# Fitting a nanobody to an HNH endonuclease

The target is an HNH endonuclease from Streptomycetaceae, or possibly one domain of it.

Target sequence: MKRPGNVLTAVLAAHGGRCACHGACGKTHTGDDERCNATHSAKNKPLLAAPQTPHASEVQNAAAPLAELRPWCWACWRDALAAERARVSEQRSQELADMQIDLFDIGTDTAA

Its site combines helices bearing Trp74, Trp77 and Arg78, a strand from Leu48 to Pro51, and neighbouring loops.

The binder is a nanobody, numbered sequentially along its chain.

Starting sequence: EVQLVESGGGLVQAGGSLRLSCVASGITISDAFLAWYRQPPGNERDWVATIDQGVTSYADSVKGRFTVSRDNAKNTLYLQMNSLEPEDTATYYCWDFDNDIWGQGTLVTVSS

Backbone model:
């Protein structure tokens, strides 16, 4: 994990002091450009420099290169991350269920 | 119920190091969006550091000197503070974003 003291500063300089979420959090943003209006507050709730597309994997989030990082308000980041983790979990559950069905079907006749 | 308990504060010489602990119950540290804040005597509470799913951020005043980390087996968040300065004197709090729960705080005093 990189811990330069200026990663957030670099992301804010490159992308501005406004949350970059366009709805990955699951909400419809009614602000300008259909984008979240939350702004950076250095002393209270700063924006988070985090991957433009949240990863379900902590390791992938930590390893994201600077070019992938965008400013996020904490609420949008948490909701977007939760949505991605739920999607991955559901996909995994569906794959396991499909495997279970296939195993049971192996020993039965199939209709022509 | 969610509880956060800080410890590890104390008196330390300028230039010294100290590690704070925040033990959590009712949440799983590896899944939580957590932050450290500090309140200097007679002043407002200021953001220090944030960690969520591999993404970390630090206030400019502590960058390069403080490191946030976790021990998932102990369900504990840490703040390693190096090269301490008198201006780091404060009560330090951990905070859970999702539940809006604060610990009771631990006092750090840095003598010049």
């Amino acid at each position: 994990m990189k811990r330069p003291g200026n990663v957030l500063t670099a992301v804010l300089a490159a992308h501005g002091g406004r949350c970059a979420c366009h709805g990955a959090c699951g909400k419809t943003h009614t602000g300008d450009d259909e984008r979240c209006n939350a702004t950076h507050s250095a002393k209270n709730k700063p924006l988070l420099a985090a991957p433009q597309t949240p990863h379900a994997s902590e390791v992938q989030n930590a390893a994201a290169p600077l070019a992938e990082l965008r400013p996020w308000c904490w609420a949008c980041w948490r909701d977007a991350l939760a949505a991605e983790r739920a999607r991955v979990s559901e996909q995994r559950s569906q794959e396991l269920a499909d495997m279970q069905i296939d195993l049971f079907d192996i020993g039965t006749d199939t209709a022509a | 119920e969610v509880q956060l308990v800080e410890s590890g504060g104390g008196l330390v010489q300028a230039g010294g190091s100290l590690r704070l602990s925040c033990v959590a119950s009712g949440i799983t540290i590896s899944d939580a969006f957590l932050a450290w804040y500090r309140q200097p005597p007679g002043n407002e509470r200021d953001w220090v550091a944030t960690i969520d799913q591999g993404v970390t951020s630090y206030a400019d005043s502590v960058k390069g000197r403080f490191t946030v980390s976790r021990d998932n087996a102990k369900n504990t968040l840490y703040l390693q503070m190096n090269s301490l300065e008198p201006e780091d004197t404060a009560t330090y709090y951990c905070w859970d974003f999702d539940n809006d729960i604060w610990g009771q705080g631990t006092l750090v005093t840095v003598s010049s």

Structures and binding changes alike come from a model's predictions, not from measurement.

## Trial 1: p.Gln53Asn, p.Phe97Met, p.Asp98Gln

Binder Gln53 (CDR2) touches target Asn61, Leu81 and Arg85. In CDR3, Phe97 lies against target Trp74, Ala75 and Arg78, and Asp98 forms a salt bridge with Arg78. Which word suits this variant's binding: stronger or weaker?

Prediction: Much weaker.

No reliable complex emerges. Losing a ring and a charge beside target Arg78 may hurt, but the replacements cannot be judged separately.

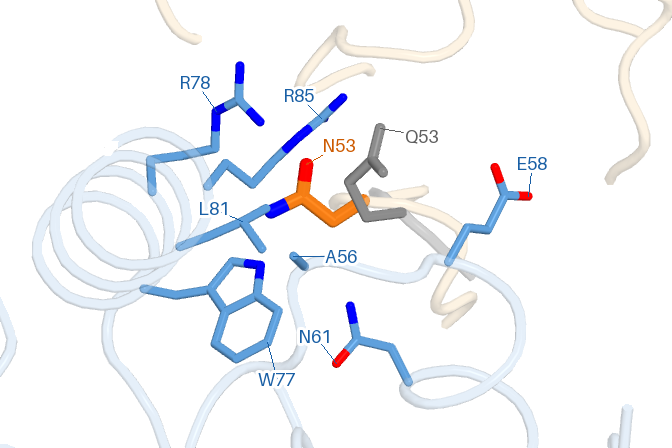
Binder p.Gln53Asn, overlaid on the earlier pose, near target Asn61, Leu81 and Arg85 (old side chain gray, new orange, target residues blue). Only one of the repeated predictions is pictured each time, with dashes for its possible hydrogen bonds; the text counts only contacts that most of the models share.

## Trial 2: p.Trp95Leu

Binder Trp95 (CDR3) rests against target Lys45 and Trp74. In your opinion, does leucine push affinity up or down?

Prediction: Down, sharply.

The model cannot place this binder with confidence. The starting design may rely on the broad ring for contact.

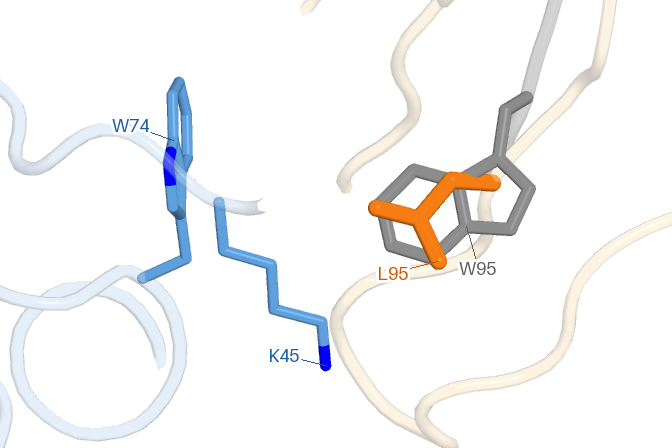
Binder p.Trp95Leu with target Lys45 and Trp74.

## Trial 3: p.Phe97Ala

Binder Phe97 covers target Trp74, Ala75 and Arg78. How would you rate alanine as a modification to binding?

Prediction: Very harmful, most likely.

The binding arrangement becomes uncertain. A methyl group probably leaves bare the helical surface that the ring covers.

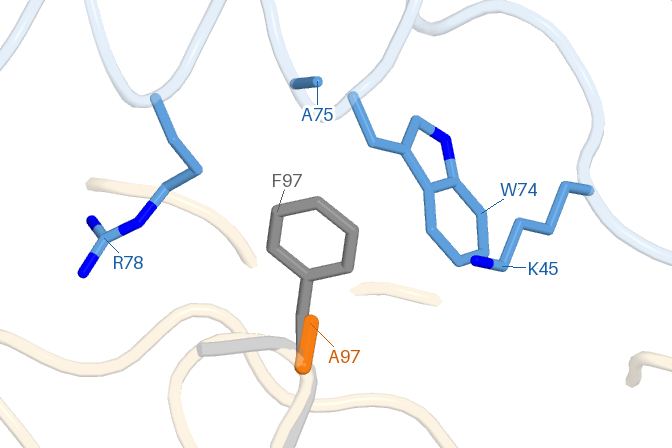
Binder p.Phe97Ala, overlaid on the earlier pose, near target Trp74, Ala75 and Arg78.

## Trial 4: p.Gly54Glu

Binder Gly54 (CDR2) only grazes target Glu58 and Ala62. Is the binder improved by glutamate?

Prediction: It appears not; binding worsens greatly.

No dependable pose results. A side chain may crowd this turn, and an acidic one could also repel target Glu58.

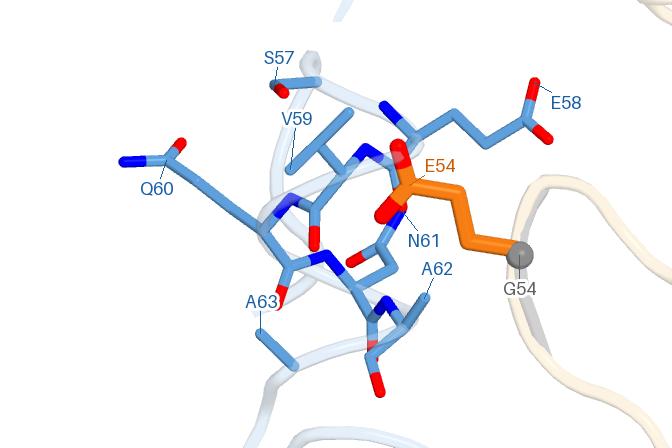
Binder p.Gly54Glu, overlaid on the earlier pose, near target Glu58 and Ala62.

## Trial 5: p.Val55Leu

Binder Val55 (CDR2) nestles among target Leu48, Ala50 and Trp77. How does leucine affect the thermodynamic favourability of binding?

Prediction: It is essentially unaffected.

Leucine also reaches target Pro51 and Asn61, but binder Gln53 lets go of Asn61 and Leu81. Gains and losses seem to cancel, and the starting design stays.

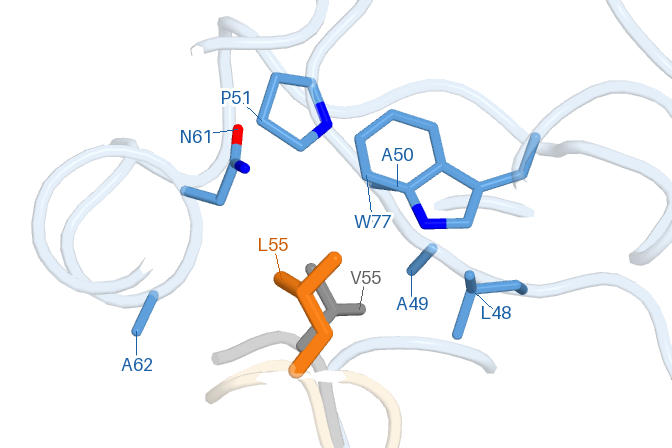
Binder p.Val55Leu with target Leu48, Ala50, Pro51, Asn61 and Trp77.

## Trial 6: p.Asp52Thr

Binder Asp52 (CDR2) has a hydrogen bond to target Trp77 and a salt bridge with Arg78. Does threonine render the binder less effective?

Prediction: No, more effective.

Threonine gives up both bonds and settles against target Leu48 and Trp74. An uncharged side chain may suit these greasy neighbours better, since burying a carboxylate means stripping away its water. The replacement is carried forward.

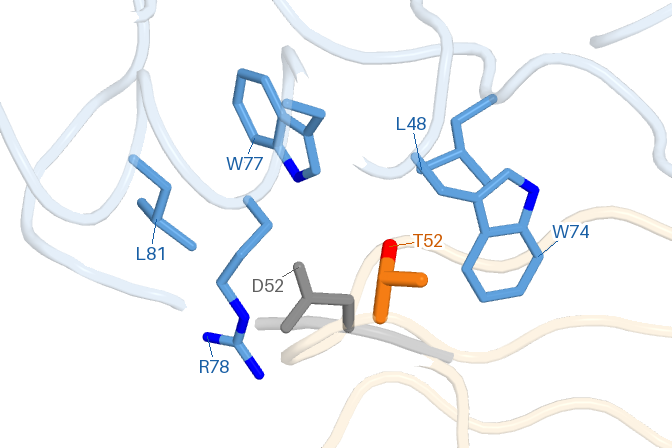
Binder p.Asp52Thr with target Leu48, Trp74, Trp77 and Arg78.

## Trial 7: p.Ser57Asn

Binder Ser57 (CDR2) touches target Leu8. With asparagine, is binding stronger or weaker?

Prediction: Stronger.

Asparagine meets target Leu48 and Ala49 and hydrogen-bonds to the Ala49 backbone, while binder Thr52 gains a bond to target Trp77. The amide probably has the reach to pair with the strand. It joins Thr52 in the best design so far.

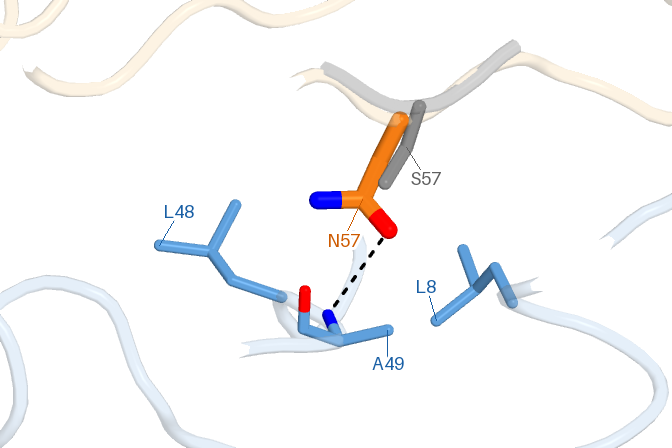
Binder p.Ser57Asn with target Leu8, Leu48 and Ala49.

## Trial 8: p.Asn57Thr

Binder Asn57 contacts target Leu48 and bonds to the Ala49 backbone. Would you expect threonine to move affinity up or down?

Prediction: Down.

Like serine, threonine touches target Leu8 and misses the strand, suggesting that a short hydroxyl side chain cannot stand in for the amide. Asn57 stays.

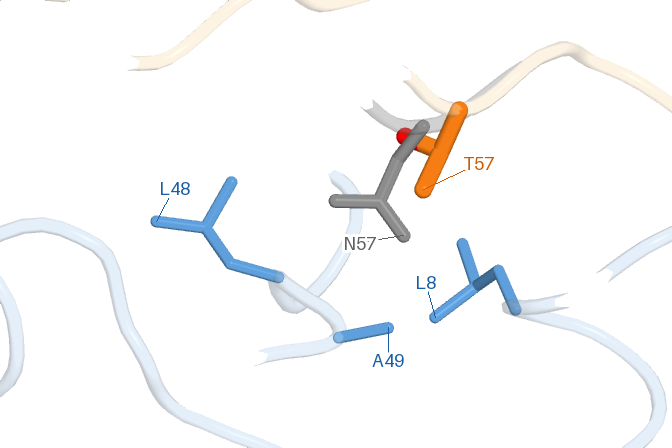
Binder p.Asn57Thr with target Leu8, Leu48 and Ala49.

## Trial 9: p.Asp31Trp, p.Trp95Glu, p.Phe97Tyr

Binder Asp31 (CDR1) bonds through its backbone to target Arg78. Binder Trp95 now touches target Trp74, and Phe97 meets Lys45, Trp74 and Ala75. How do you rate this trio for binding?

Prediction: Beneficial, most likely.

Trp31 leans on target Arg85, and Glu95 hardly reaches Trp74. Tyr97 covers target Trp74, Ala75 and Arg78 and hydrogen-bonds to the Ala75 backbone. Binder Tyr37 and Trp47 gain contact with Trp74, perhaps making the ring at 95 dispensable here. All three replacements are kept, though none can take individual credit.

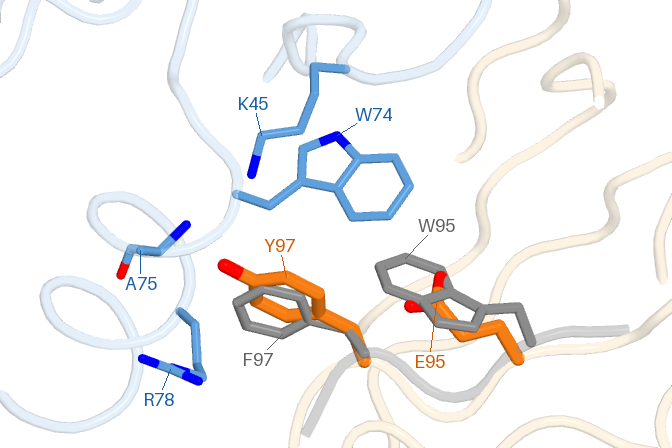
Binder p.Phe97Tyr and p.Trp95Glu with target Lys45, Trp74, Ala75 and Arg78.

## Trial 10: p.Phe33Met, p.Gln53Asn, p.Asp98Glu

Binder Phe33 (CDR1) sits against target Trp74 and Arg78, Gln53 meets Asn61 and Leu81, and Asp98 pairs with Arg78. Do these replacements improve the binder?

Prediction: It appears not; little changes.

Met33 touches target Trp74 and Trp77, and Asn53 adds hydrogen bonds to target His55, Ala56 and Arg85, but Glu98 lacks the salt bridge. The effects may offset one another, and none of the replacements is kept.

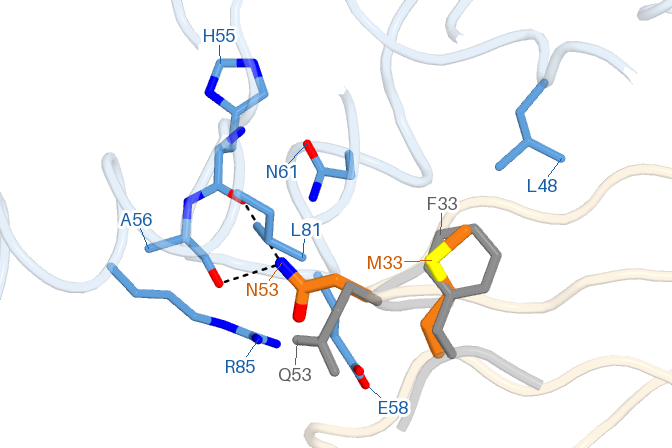
Binder p.Gln53Asn and p.Phe33Met with target His55, Ala56, Asn61 and Arg85.

## Trial 11: p.Asn57Phe

Binder Asn57 lies along target Leu48 and Ala49, bonded to the backbone. What does phenylalanine do to the favourability of binding?

Prediction: It goes down steeply.

The ring touches both residues but cannot make the hydrogen bond. Mere contact with this strand appears insufficient.

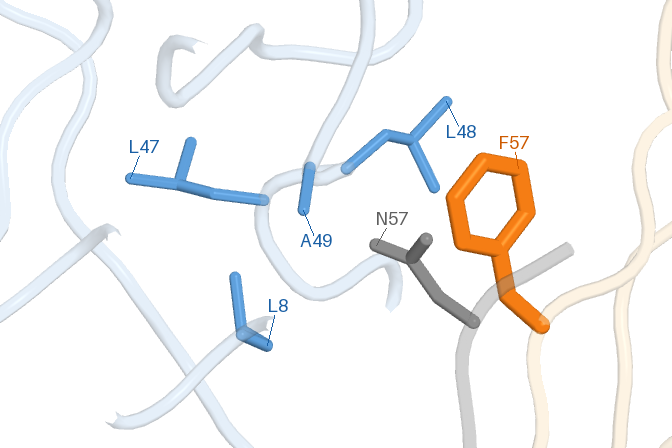
Binder p.Asn57Phe with target Leu48 and Ala49.

## Trial 12: p.Val55Lys

Binder Val55 occupies the patch formed by target Leu48, Ala50 and Trp77. Does lysine make the binder less effective?

Prediction: Yes, far less effective.

The model finds no convincing docking. A long, charged side chain is probably costly to bury in this nonpolar patch.

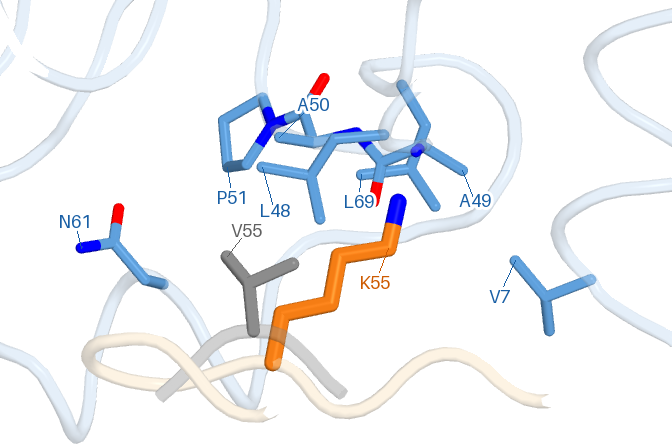
Binder p.Val55Lys, overlaid on the earlier pose, near target Leu48, Ala50 and Pro51.

## Trial 13: p.Val55Leu

Binder Val55 still contacts target Leu48, Ala50 and Trp77, but the design has changed since trial 5. Does leucine now make binding stronger or weaker?

Prediction: Weaker.

Leucine reaches target Asn61 but loses Leu48, and binder Gln53 again releases Asn61 and Leu81. The revised loop seems less tolerant of extra bulk, so a replacement's effect can depend on its surroundings.

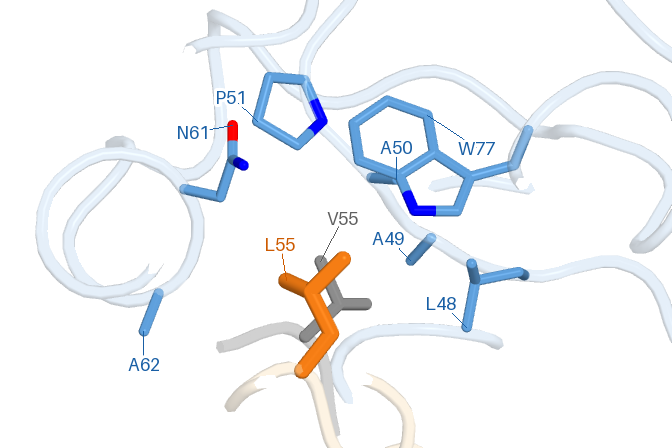
Binder p.Val55Leu with target Leu48, Ala50, Asn61 and Trp77.

## Trial 14: p.Phe33Val, p.Gly54Phe, p.Tyr97Met

Binder Phe33 and Tyr97 both contact target Trp74 and Arg78, with Tyr97 also bonded to Ala75. Binder Gly54 skims target Glu58, Asn61 and Ala62. What is your view: does affinity go up or down?

Prediction: Down, a long way.

The complex cannot be modelled reliably. Removing two rings and crowding the turn are both plausible causes, which this trial cannot separate.

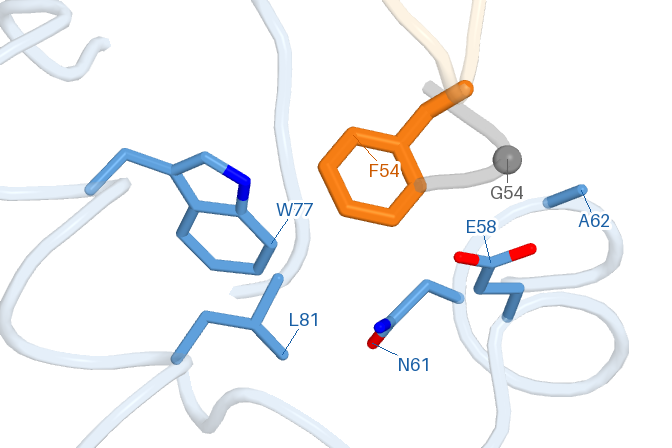
Binder p.Gly54Phe with target Glu58, Asn61 and Ala62.

## Trial 15: p.Phe33Tyr

Binder Phe33 presses against target Trp74 and Arg78. How would you rate an added hydroxyl for binding?

Prediction: Very harmful, most likely.

Tyrosine keeps only Trp74. Binder Tyr37 and Trp47 lose that residue, and Trp31 loses target Arg85. The hydroxyl may find no room, unsettling its neighbours.

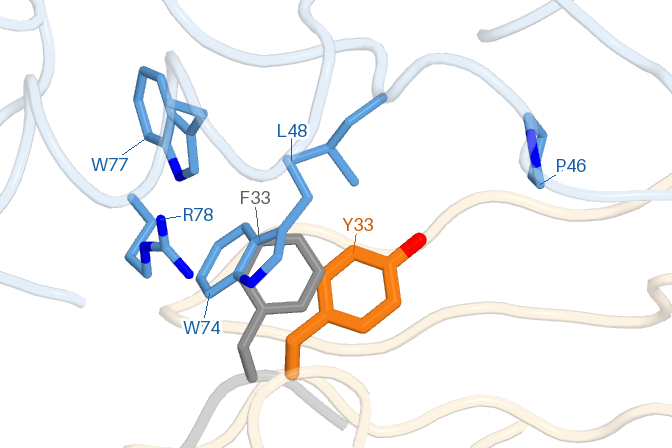
Binder p.Phe33Tyr with target Trp74, Trp77 and Arg78.

## Trial 16: p.Asn57Tyr

Binder Asn57 touches target Leu48 and hydrogen-bonds to Ala49. Is the binder improved by tyrosine?

Prediction: It appears not; binding is much worse.

No trustworthy pose is found. Tyrosine can form hydrogen bonds, but its bulky ring probably holds the hydroxyl too far out to copy asparagine's.

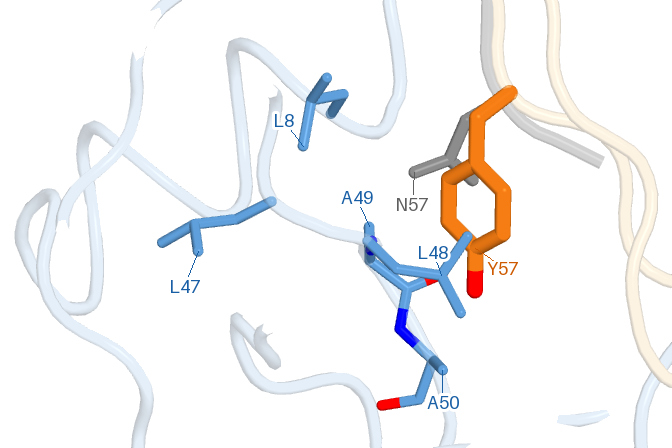
Binder p.Asn57Tyr, overlaid on the earlier pose, near target Leu48 and Ala49.

## Trial 17: p.Phe33Ile, p.Tyr58Asp, p.Tyr97Thr

Binder Phe33 meets target Trp74 and Arg78, as does Tyr97, which also bonds to Ala75. Binder Tyr58 (CDR2) bonds through its backbone to target Asn6. How is the favourability of binding affected?

Prediction: It goes down.

Ile33 contacts target Trp74, Trp77 and Arg78, and Asp58 preserves the backbone bond. Thr97 touches target Trp74 and bonds to Lys45 but abandons Ala75 and Arg78. That loss is a plausible cause, though it is not isolated.

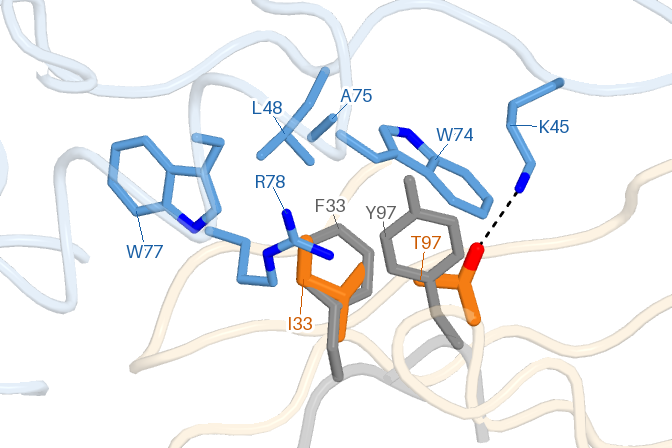
Binder p.Phe33Ile and p.Tyr97Thr with target Lys45, Trp74, Ala75 and Arg78.

## Trial 18: p.Gly54Pro

Binder Gly54 lightly brushes target Glu58, Asn61 and Ala62. Does proline leave the binder less effective?

Prediction: Yes, much less effective.

Proline touches target Asn61 and Ala62, but binder Val55 loses target Leu48 and Trp77, and binder Gln53 loses its bond to Asn61. The turn probably needs glycine's small size or backbone freedom.

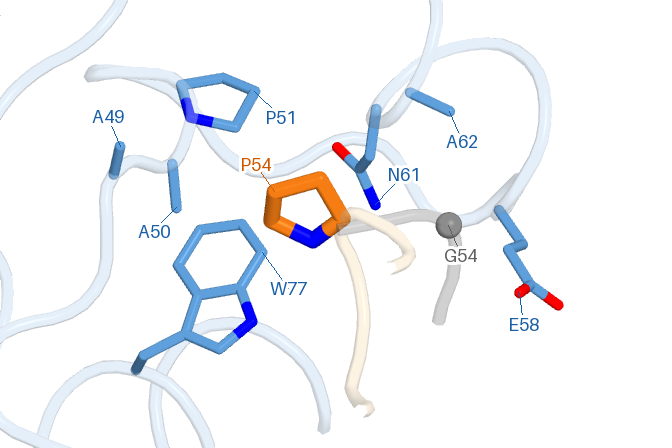
Binder p.Gly54Pro with target Glu58, Asn61, Ala62 and Trp77.

## What this target wants from a binder

The best design comes from trial 9 and carries p.Asp31Trp, p.Asp52Thr, p.Ser57Asn, p.Trp95Glu and p.Phe97Tyr. It is predicted to bind far better than the starting design, with a confidently modelled interface.

Final sequence: EVQLVESGGGLVQAGGSLRLSCVASGITISWAFLAWYRQPPGNERDWVATITQGVTNYADSVKGRFTVSRDNAKNTLYLQMNSLEPEDTATYYCEDYDNDIWGQGTLVTVSS

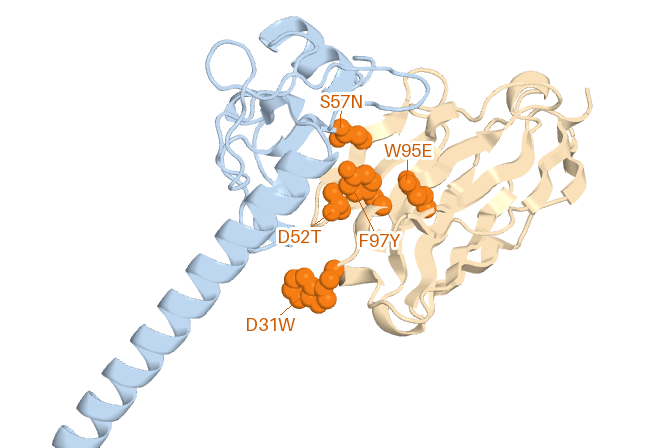
The final complex, with the target pale blue, the binder pale orange and side chains that differ from the start as orange spheres.

The predictions favor surrounding target Trp74 with aromatic side chains: binder Phe33 and Tyr97, joined by framework Tyr37 and Trp47. Along the target's strand, they favor a compact nonpolar residue at binder position 55 and asparagine at 57, bonded to the Ala49 backbone. Nearby, they prefer threonine to aspartate at 52, and glycine at 54.

Binder Asp46, Arg70 and Asp98 form modelled salt bridges with target Lys43, Glu58 and Arg78, respectively, though none is tested alone. Binder Trp31 and Glu95 are supported only together with Tyr97.

The predictions argue against tyrosine at binder position 33, glutamate or proline at 54, lysine or added bulk at 55, aromatic rings or short hydroxyl side chains at 57, and shrinking the ring at 97 to alanine.